The chemical problem at this site was a surface on which nonpolar side chains lay among charged ones, so that a binder had to cover the former without stranding the latter away from water. The target was a putative PIN-family toxin component of a toxin-antitoxin system, and the binder was a 65-residue miniprotein. All structures and binding effects were computed rather than measured, and may be mistaken.

Target sequence: MKVVLDTNTLVSATIAKGNEFELLRKARNNEFELILSLGILDEFEDVISRKRFGYGKESINRAVDAIIGIAEIVEPTEKIDVIKEDPDDNKILECALCGKVDYIVSGDHHLFDLEEYMGIKIVRTRKMLEILEKD

Starting binder sequence: SFPLEEFIDDMSDEEMEELIKYLKEIVKENPGLSKKEIRKLVREKVKNKSPEYRAAARAILFRLQ

Folding the sequences together gives this model.
């Protein structure tokens, strides 16, 4: 089973031991394949580097390395422009198609309201955890 | 610190150096393989190692490429 997490899900997983963190723990334990792209990693690093979080550069670098250590990194070659309002959401779709994933985990309205994109299901964190627990 | 840092708990300096050397050797021995193919090869070679070791291998290999 292959899954992409959107940037906000990765941030939530990094800053607290909640449901999003549990998804990353399951990926670390090979319960599913976490798929990401360099574009998603760059956005993740940019977001957690913002002053309001108060993290130092060393801690940010370790967080990025933790994500790299549990993910399969793909390099999308095709651009997708389905979501006109937010180009960063299109990066999630590009990664998901390139990685041939089964699920995208997102709470973002633009992504979640699609429900499905080219056979790829879009679900929230709790639903993804339920799906993983049945397997 | 981030809760995620527990996923890359410190290996000893010696263990880390041995892993870096091992991964460099795999890259050197497979010059015809793409970055993706080498990542897949390494994943297979470390599949029976601890989660900590596998995560370190992935992060190191990514930085080497």
């Amino acid at each position: 089973m292959k899954v992409v997490l959107d940037t906000n899900t990765l941030v939530s997983a990094t800053i607290a031991k909640g449901n999003e963190f549990e998804l990353l723990r399951k990926a670390r334990n090979n319960e599913f394949e976490l798929i990401l792209s360099l574009g998603i990693l760059d956005e993740f690093e940019d977001v957690i580097s913002r002053k309001r979080f108060g993290y130092g550069k060393e801690s940010i670098n370790r967080a990025v390395d933790a994500i790299i250590g549990i993910a399969e990194i793909v390099e999308p070659t095709e651009k997708i422009d389905v979501i006109k309002e937010d180009p960063d959401d299109n990066k999630i779709l590009e990664c998901a198609l390139c990685g041939k994933v089964d699920y995208i985990v997102s709470g973002d309205h633009h992504l979640f309201d699609l429900e499905e994109y080219m056979g790829i299901k879009i679900v929230r964190t709790r639903k993804m955890l339920e799906i993983l627990e049945k397997d | 610190s981030f809760p995620l840092e527990e996923f890359i708990d410190d290996m000893s300096d010696e263990e880390m150096e041995e892993l870096i050397k091992y991964l460099k050797e795999i890259v050197k021995e497979n010059p015809g393989l793409s970055k993706k193919e080498i990542r897949k090869l390494v994943r297979e070679k470390v599949k029976n190692k601890s989660p900590e070791y596998r995560a370190a291998a992935r992060a190191i290999l990514f930085r080497l490429q």

Substitutions refer to the binder, and each design was compared with the incumbent, the best design up to that point. The first incumbent was the starting sequence, which could not be placed reliably on the target.

The variant carrying S1H, R58E and F62Q was predicted to bind less strongly than the incumbent and was dropped. It altered the N-terminus, reversed a charge in helix 4 and replaced an aromatic ring there with an amide. Neither design had a dependable binding mode, so contacts could not explain the decline.

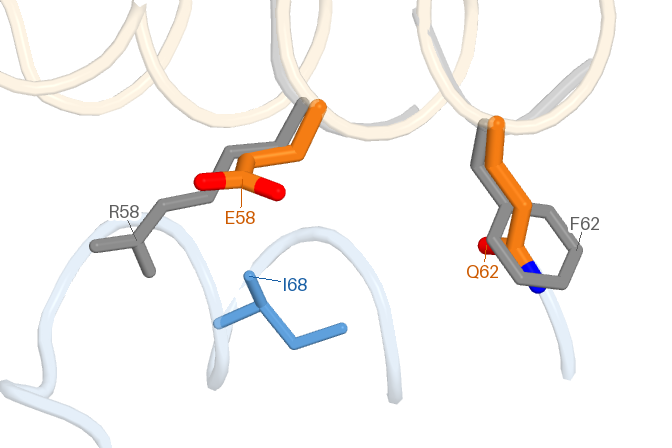
R58E and F62Q near target I68, with the old binder superposed on the new pose; in all close-ups, old side chains are gray, new ones orange and target residues blue. The close-ups each come from a single predicted structure, whose polar contacts are dashed; the text goes by what most predictions agree on, which may be fewer bonds.

With R43K and E52P, recognition of the target was expected to continue essentially unaltered. The first kept a positive charge in helix 3, and the second exchanged an acid for proline in helix 4. Placement remained uncertain, and neither was kept.

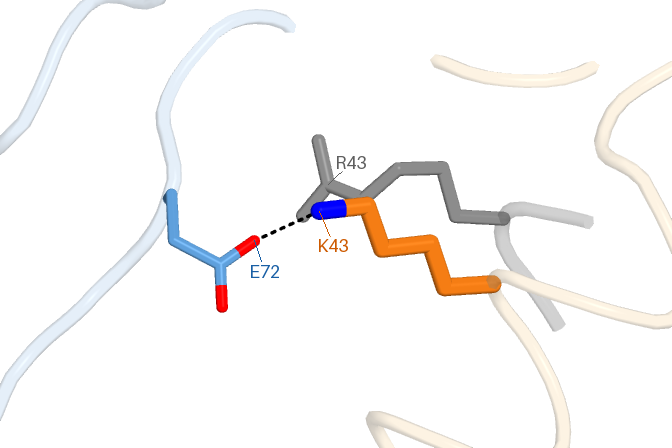
R43K shown with target E72.

Modelling suggested that F2E with R58V had little effect on recognition. An acid replaced the aromatic ring in the N-terminal loop, and helix 4 lost a positive charge. No reliable interface emerged, and the incumbent stood.

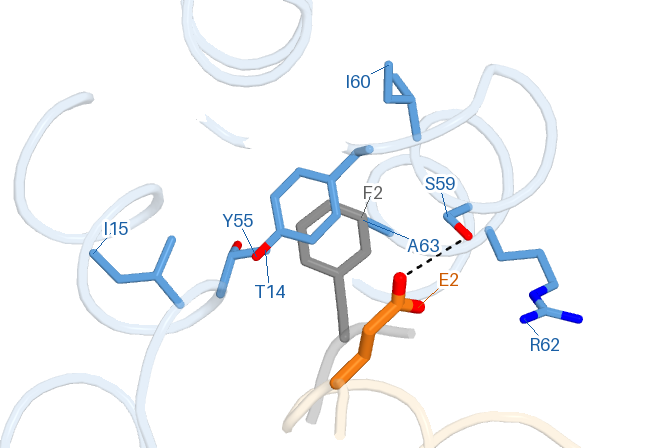
F2E shown with target T14, I15, Y55, S59, I60, R62 and A63.

For F2K alone, predicted binding remained about the same. Neither charge at binder position 2 had thus made a discernible difference, although this meant little without a defined pose. The lysine was not adopted.

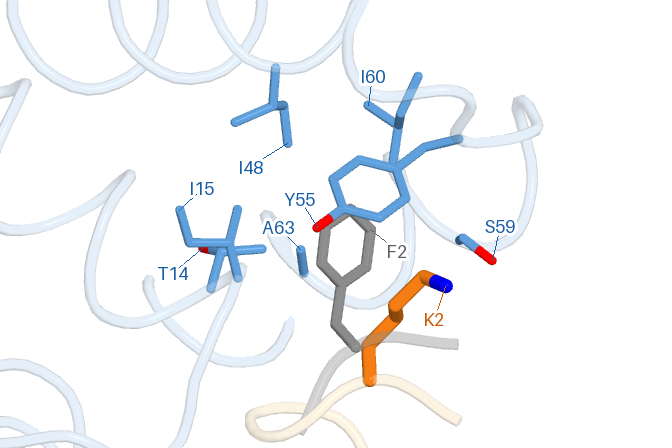
F2K shown with target T14, I15, I48, Y55, S59, I60 and A63.

The E6S, F7R and R63V variant was computed to bind less strongly and was discarded. Helix 1 lost an acid and exchanged a ring for a cation, while helix 4 lost an arginine. Again there were no trustworthy contacts to interpret.

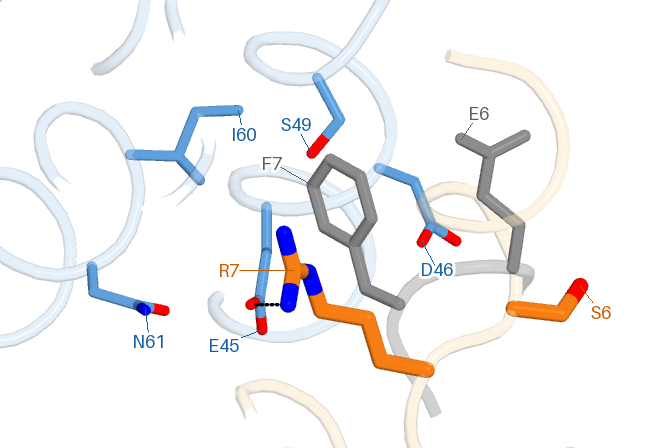
F7R and E6S with target E45, D46, S49, I60 and N61, the old binder superposed on the new pose.

On introduction of A59L, predicted recognition improved greatly. The binder now adopted a credible pose, with the leucine in helix 4 lying against target D65 and I68. Leucine extends well beyond the methyl group of alanine, and its nonpolar contact with target I68 plausibly anchored the helix. This design became the incumbent.

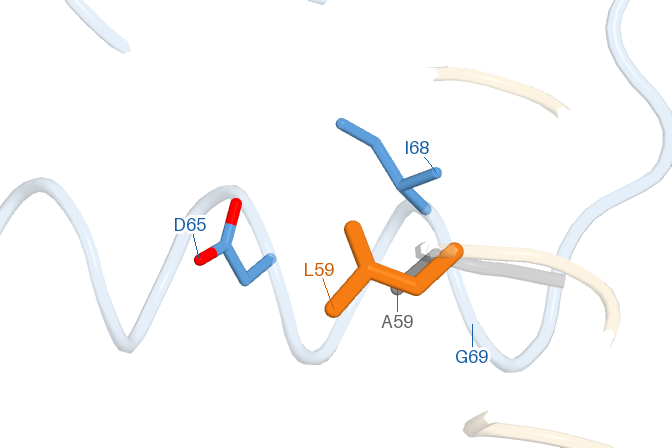
A59L shown with target D65, I68 and G69.

The model indicated that F2L with A55S enhanced recognition, and both were carried forward. Binder F2 had rested against target T14, Y55, S59, R62 and A63; the smaller leucine gave up R62 and A63 but reached I15. In helix 4, serine retained the alanine's contact with target G69 and added a hydrogen bond to its backbone, which glycine leaves accessible. Binder L4 also traded target F21 for A63 and A66, and binder E5 gained a hydrogen bond to target S59. The two substitutions' contributions could not be separated.

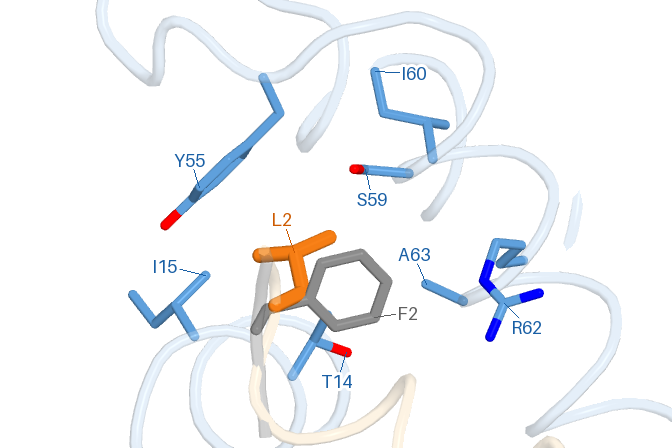
F2L shown with target T14, I15, Y55, S59, I60, R62 and A63.

For L4I, R39Q and E52D together, computed binding was about level with the incumbent, which was retained. Isoleucine in helix 1 met the same target residues as leucine: T14, L24, A63, A66 and I67. In helix 3, binder R39 had formed a salt bridge with target E72 and a hydrogen bond to the I73 backbone, whereas glutamine only grazed them. Conversely, binder D52 made a salt bridge to target R28, which glutamate had scarcely reached, and binder K35 paired with target E75. Gains and losses may have cancelled.

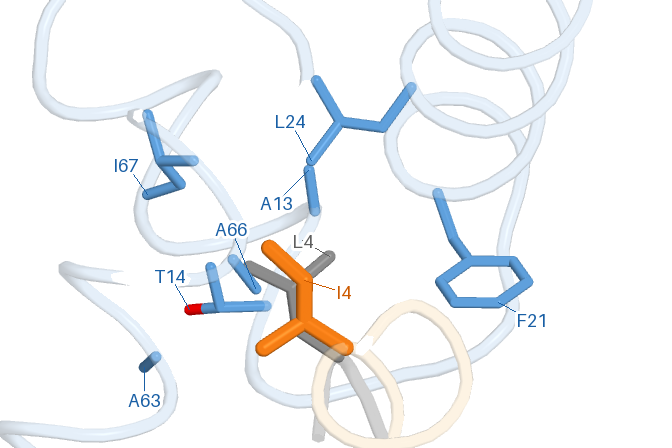
L4I shown with target A13, T14, F21, L24, A63, A66 and I67.

The I8W and R58T variant was predicted to bind more weakly and was set aside. Tryptophan, in the loop after helix 1, kept the isoleucine's contacts with target R62, D65 and A66 and added a hydrogen bond to the R62 backbone. Threonine still touched target G69 but lacked the arginine's hydrogen bond to the A71 backbone. Binder R39 also lost its bonds to target E72 and I73. The polar losses along this target segment may have outweighed anything the larger ring offered.

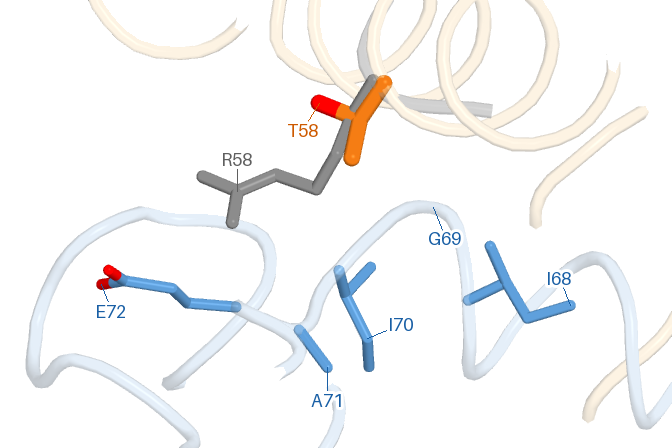
R58T shown with target I68, G69, I70, A71 and E72.

With L4I, K36E and R39Q, recognition was expected to improve, and this design became the incumbent. Binder K36 had made no persistent contact, but glutamate settled against target V74. Glutamine 39 gave up the salt bridge to target E72 while lying against I73 and hydrogen bonding to its backbone. Binder I4 kept target T14, L24 and A63 but lost A66 and I67. Salt bridges formed from binder K35 to target E75 and from binder E52 to target R28, while binder F7 and D9 lost their bonds to R28. Since L4I and R39Q had been neutral alongside E52D, K36E may have helped seat helix 3 against the target strand, although it was never tested alone.

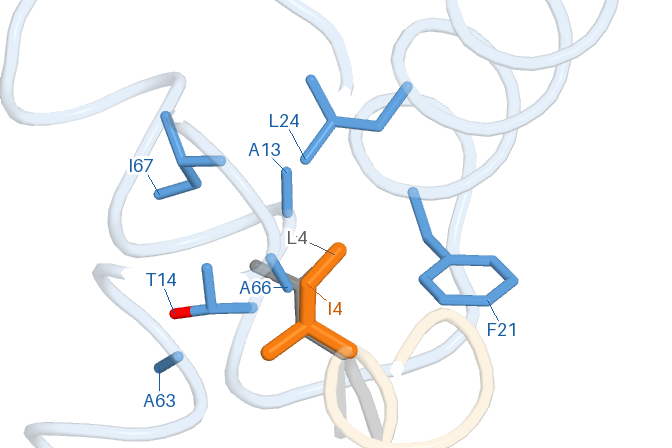
L4I shown with target A13, T14, F21, L24, A63, A66 and I67.

Modelling suggested that E5I with Q39L severely hindered recognition, and both were rejected. Isoleucine remained against target S59 and R62 but could not reproduce the glutamate's hydrogen bond to the former or salt bridge to the latter. Leucine lost the bond to the target I73 backbone and only brushed E72. The salt bridges from binder K35 to target E75 and binder R43 to target E33 also disappeared. Hydrocarbon appeared to be a poor replacement where the target offered polar partners.

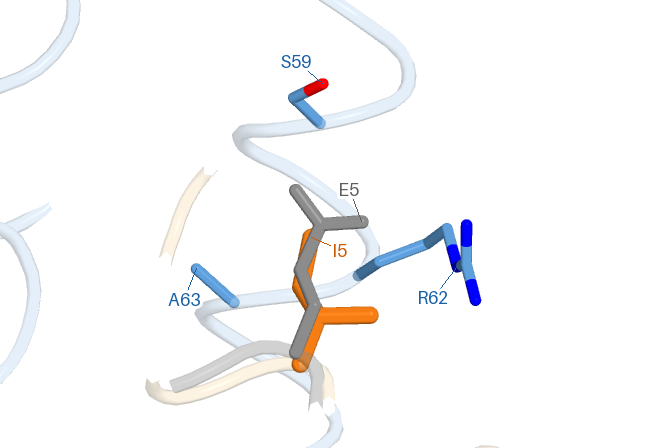
E5I shown with target S59, R62 and A63.

For the reversions I4L and S55A, predicted binding deteriorated, leaving the incumbent in place. Leucine regained target A66 and I67, while alanine stayed against target G69 without the backbone hydrogen bond. Broader nonpolar contact was evidently insufficient, and the missing hydroxyl was a plausible, though unisolated, cause.

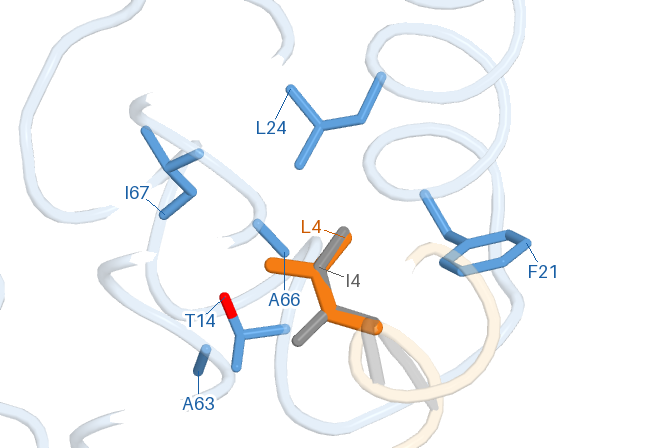
I4L shown with target T14, F21, L24, A63, A66 and I67.

The R58M, L59I and R63S variant was computed to bind less strongly and was not kept. Binder R58 had lain across target G69 and I70, hydrogen bonded to the A71 backbone and paired with E72; methionine preserved only the G69 contact. Isoleucine kept the leucine's contacts with target D65 and I68 and added G69. Serine lost the arginine's salt bridge to target D65, and binder K35 and R43 lost theirs to target E75 and E33. Removing two cations that faced target acids probably mattered more than the change in branching.

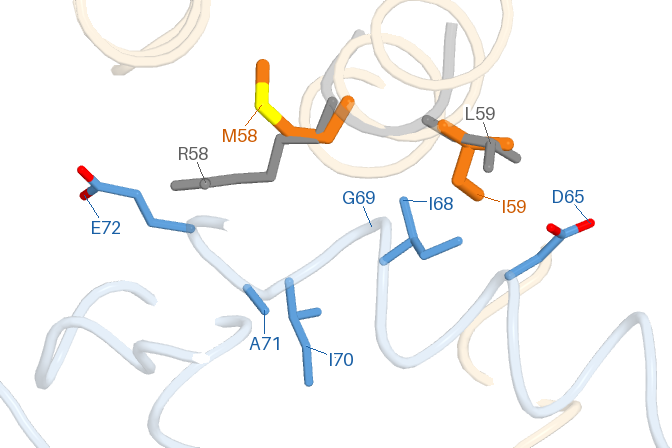
R58M and L59I shown with target D65, I68, G69, I70, A71 and E72.

On introduction of I4L, K35R and Q39V, recognition was expected to deteriorate, and the incumbent was retained. Leucine exchanged target A63 for A66 and I67. Arginine, despite conserving the charge, did not maintain the lysine's salt bridge to target E75. Valine, like leucine before it at position 39, had no side-chain donor for the target I73 backbone and barely reached E72. Binder R43 also lost target E33, consistent with a loosening of helix 3.

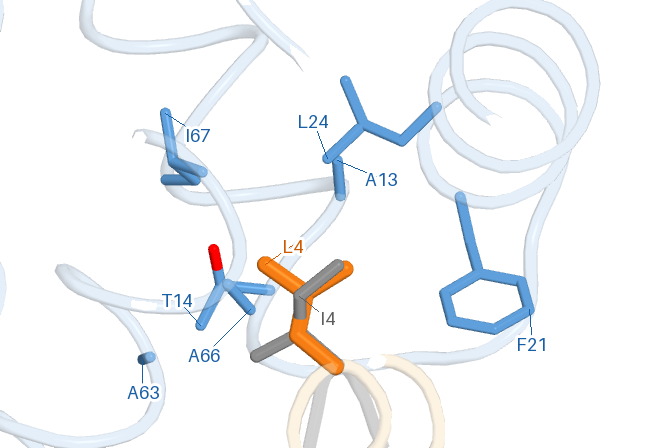
I4L shown with target A13, T14, F21, L24, A63, A66 and I67.

The model indicated that L2V with S55H strongly impaired recognition, and neither was adopted. The shorter valine kept target Y55 and gained T14 but lost I15 and S59. Histidine still touched target G69, but its hydrogen bond went to the A66 backbone instead. Salt bridges from binder K35 to target E75 and binder E52 to target R28 were lost. A bulky ring so close to the target backbone may have displaced helix 4, although the valine could also have contributed.

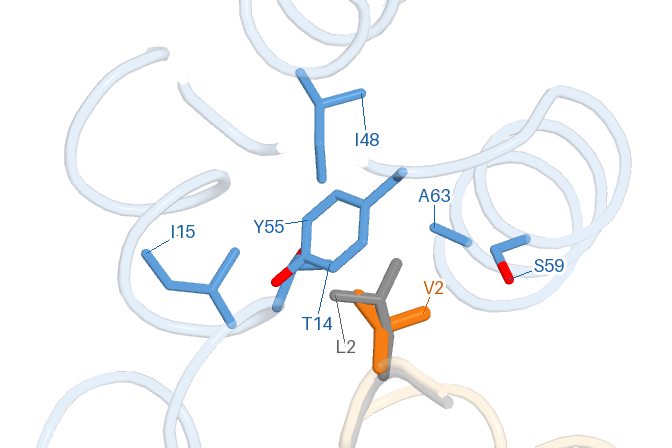
L2V shown with target T14, I15, I48, Y55, S59 and A63.

For D9P with E52D, predicted binding improved, and both were carried forward. Neither residue at loop position 9 contacted the target steadily, and aspartate 52 simply preserved the glutamate's salt bridge to target R28. Binder E5 lost target S59, and binder F7 lost target I70. The contacts therefore did not explain the gain; stiffening of the loop by proline was one possibility.

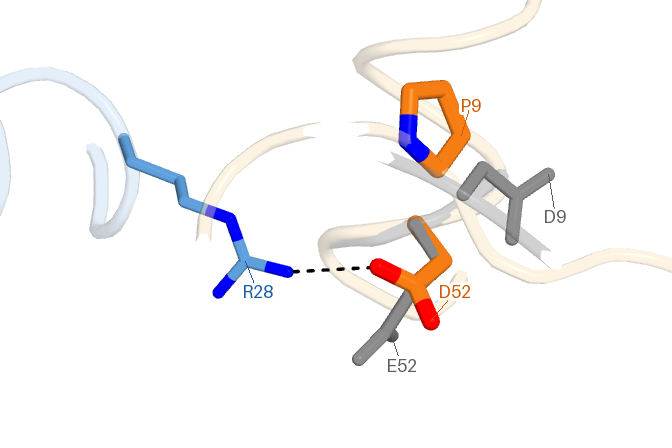
E52D and D9P shown with target R28.

The D52Y variant was predicted to bind less strongly and was discarded. Tyrosine made only marginal contact with target R28, where aspartate had formed a salt bridge, and renewed contact between binder F7 and target I70 did not compensate. This single substitution supported a preference for a carboxylate here once the binder was docked.

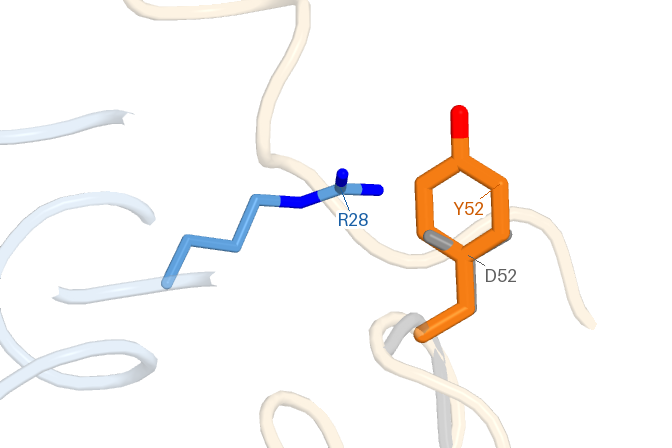
D52Y shown with target R28.

The best design overall was thus the one that introduced D9P and E52D, and it also carried F2L, L4I, K36E, R39Q, A55S and A59L. It had a confidently modelled interface and was predicted to bind far better than the start.

Final binder sequence: SLPIEEFIPDMSDEEMEELIKYLKEIVKENPGLSKEEIQKLVREKVKNKSPDYRSAARLILFRLQ

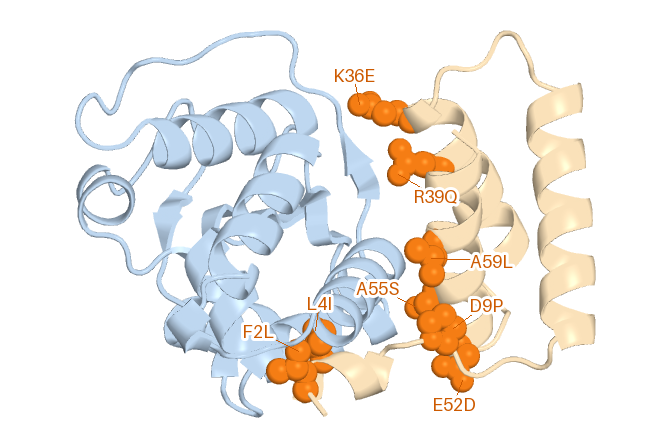
The final complex, with the target pale blue, the binder pale orange and side chains that differ from the start as orange spheres.

Taken together, the predictions favored nonpolar anchors bordered by matched polar groups. The clearest anchor was leucine at binder position 59, against target I68, with binder F62 alongside on target L38, I68 and I73. At the N-terminus, binder L2 covered target I15 and Y55, binder I4 covered target T14, L24 and A63, and binder F7 covered target F21 and L24. The target backbone was best served by side-chain hydrogen-bond donors: a small serine at binder position 55 for G69, arginine at 58 for A71 and glutamine at 39 for I73, with glutamate at 36 lying beside target V74.

Around these, the favored designs placed binder acids E5, E6 and D52 opposite target R62, K17/R25 and R28, respectively, and binder bases K35, R43, R58 and R63 opposite target E75, E33/E72, E72 and D65. The predictions argued against hydrophobic replacements at binder positions 5, 39 and 52, loss of the arginines at 58 and 63, and a bulky residue at 55 or a shorter one at 2. Apart from A59L and D52Y, these preferences rested on combined substitutions or on modelled contacts alone.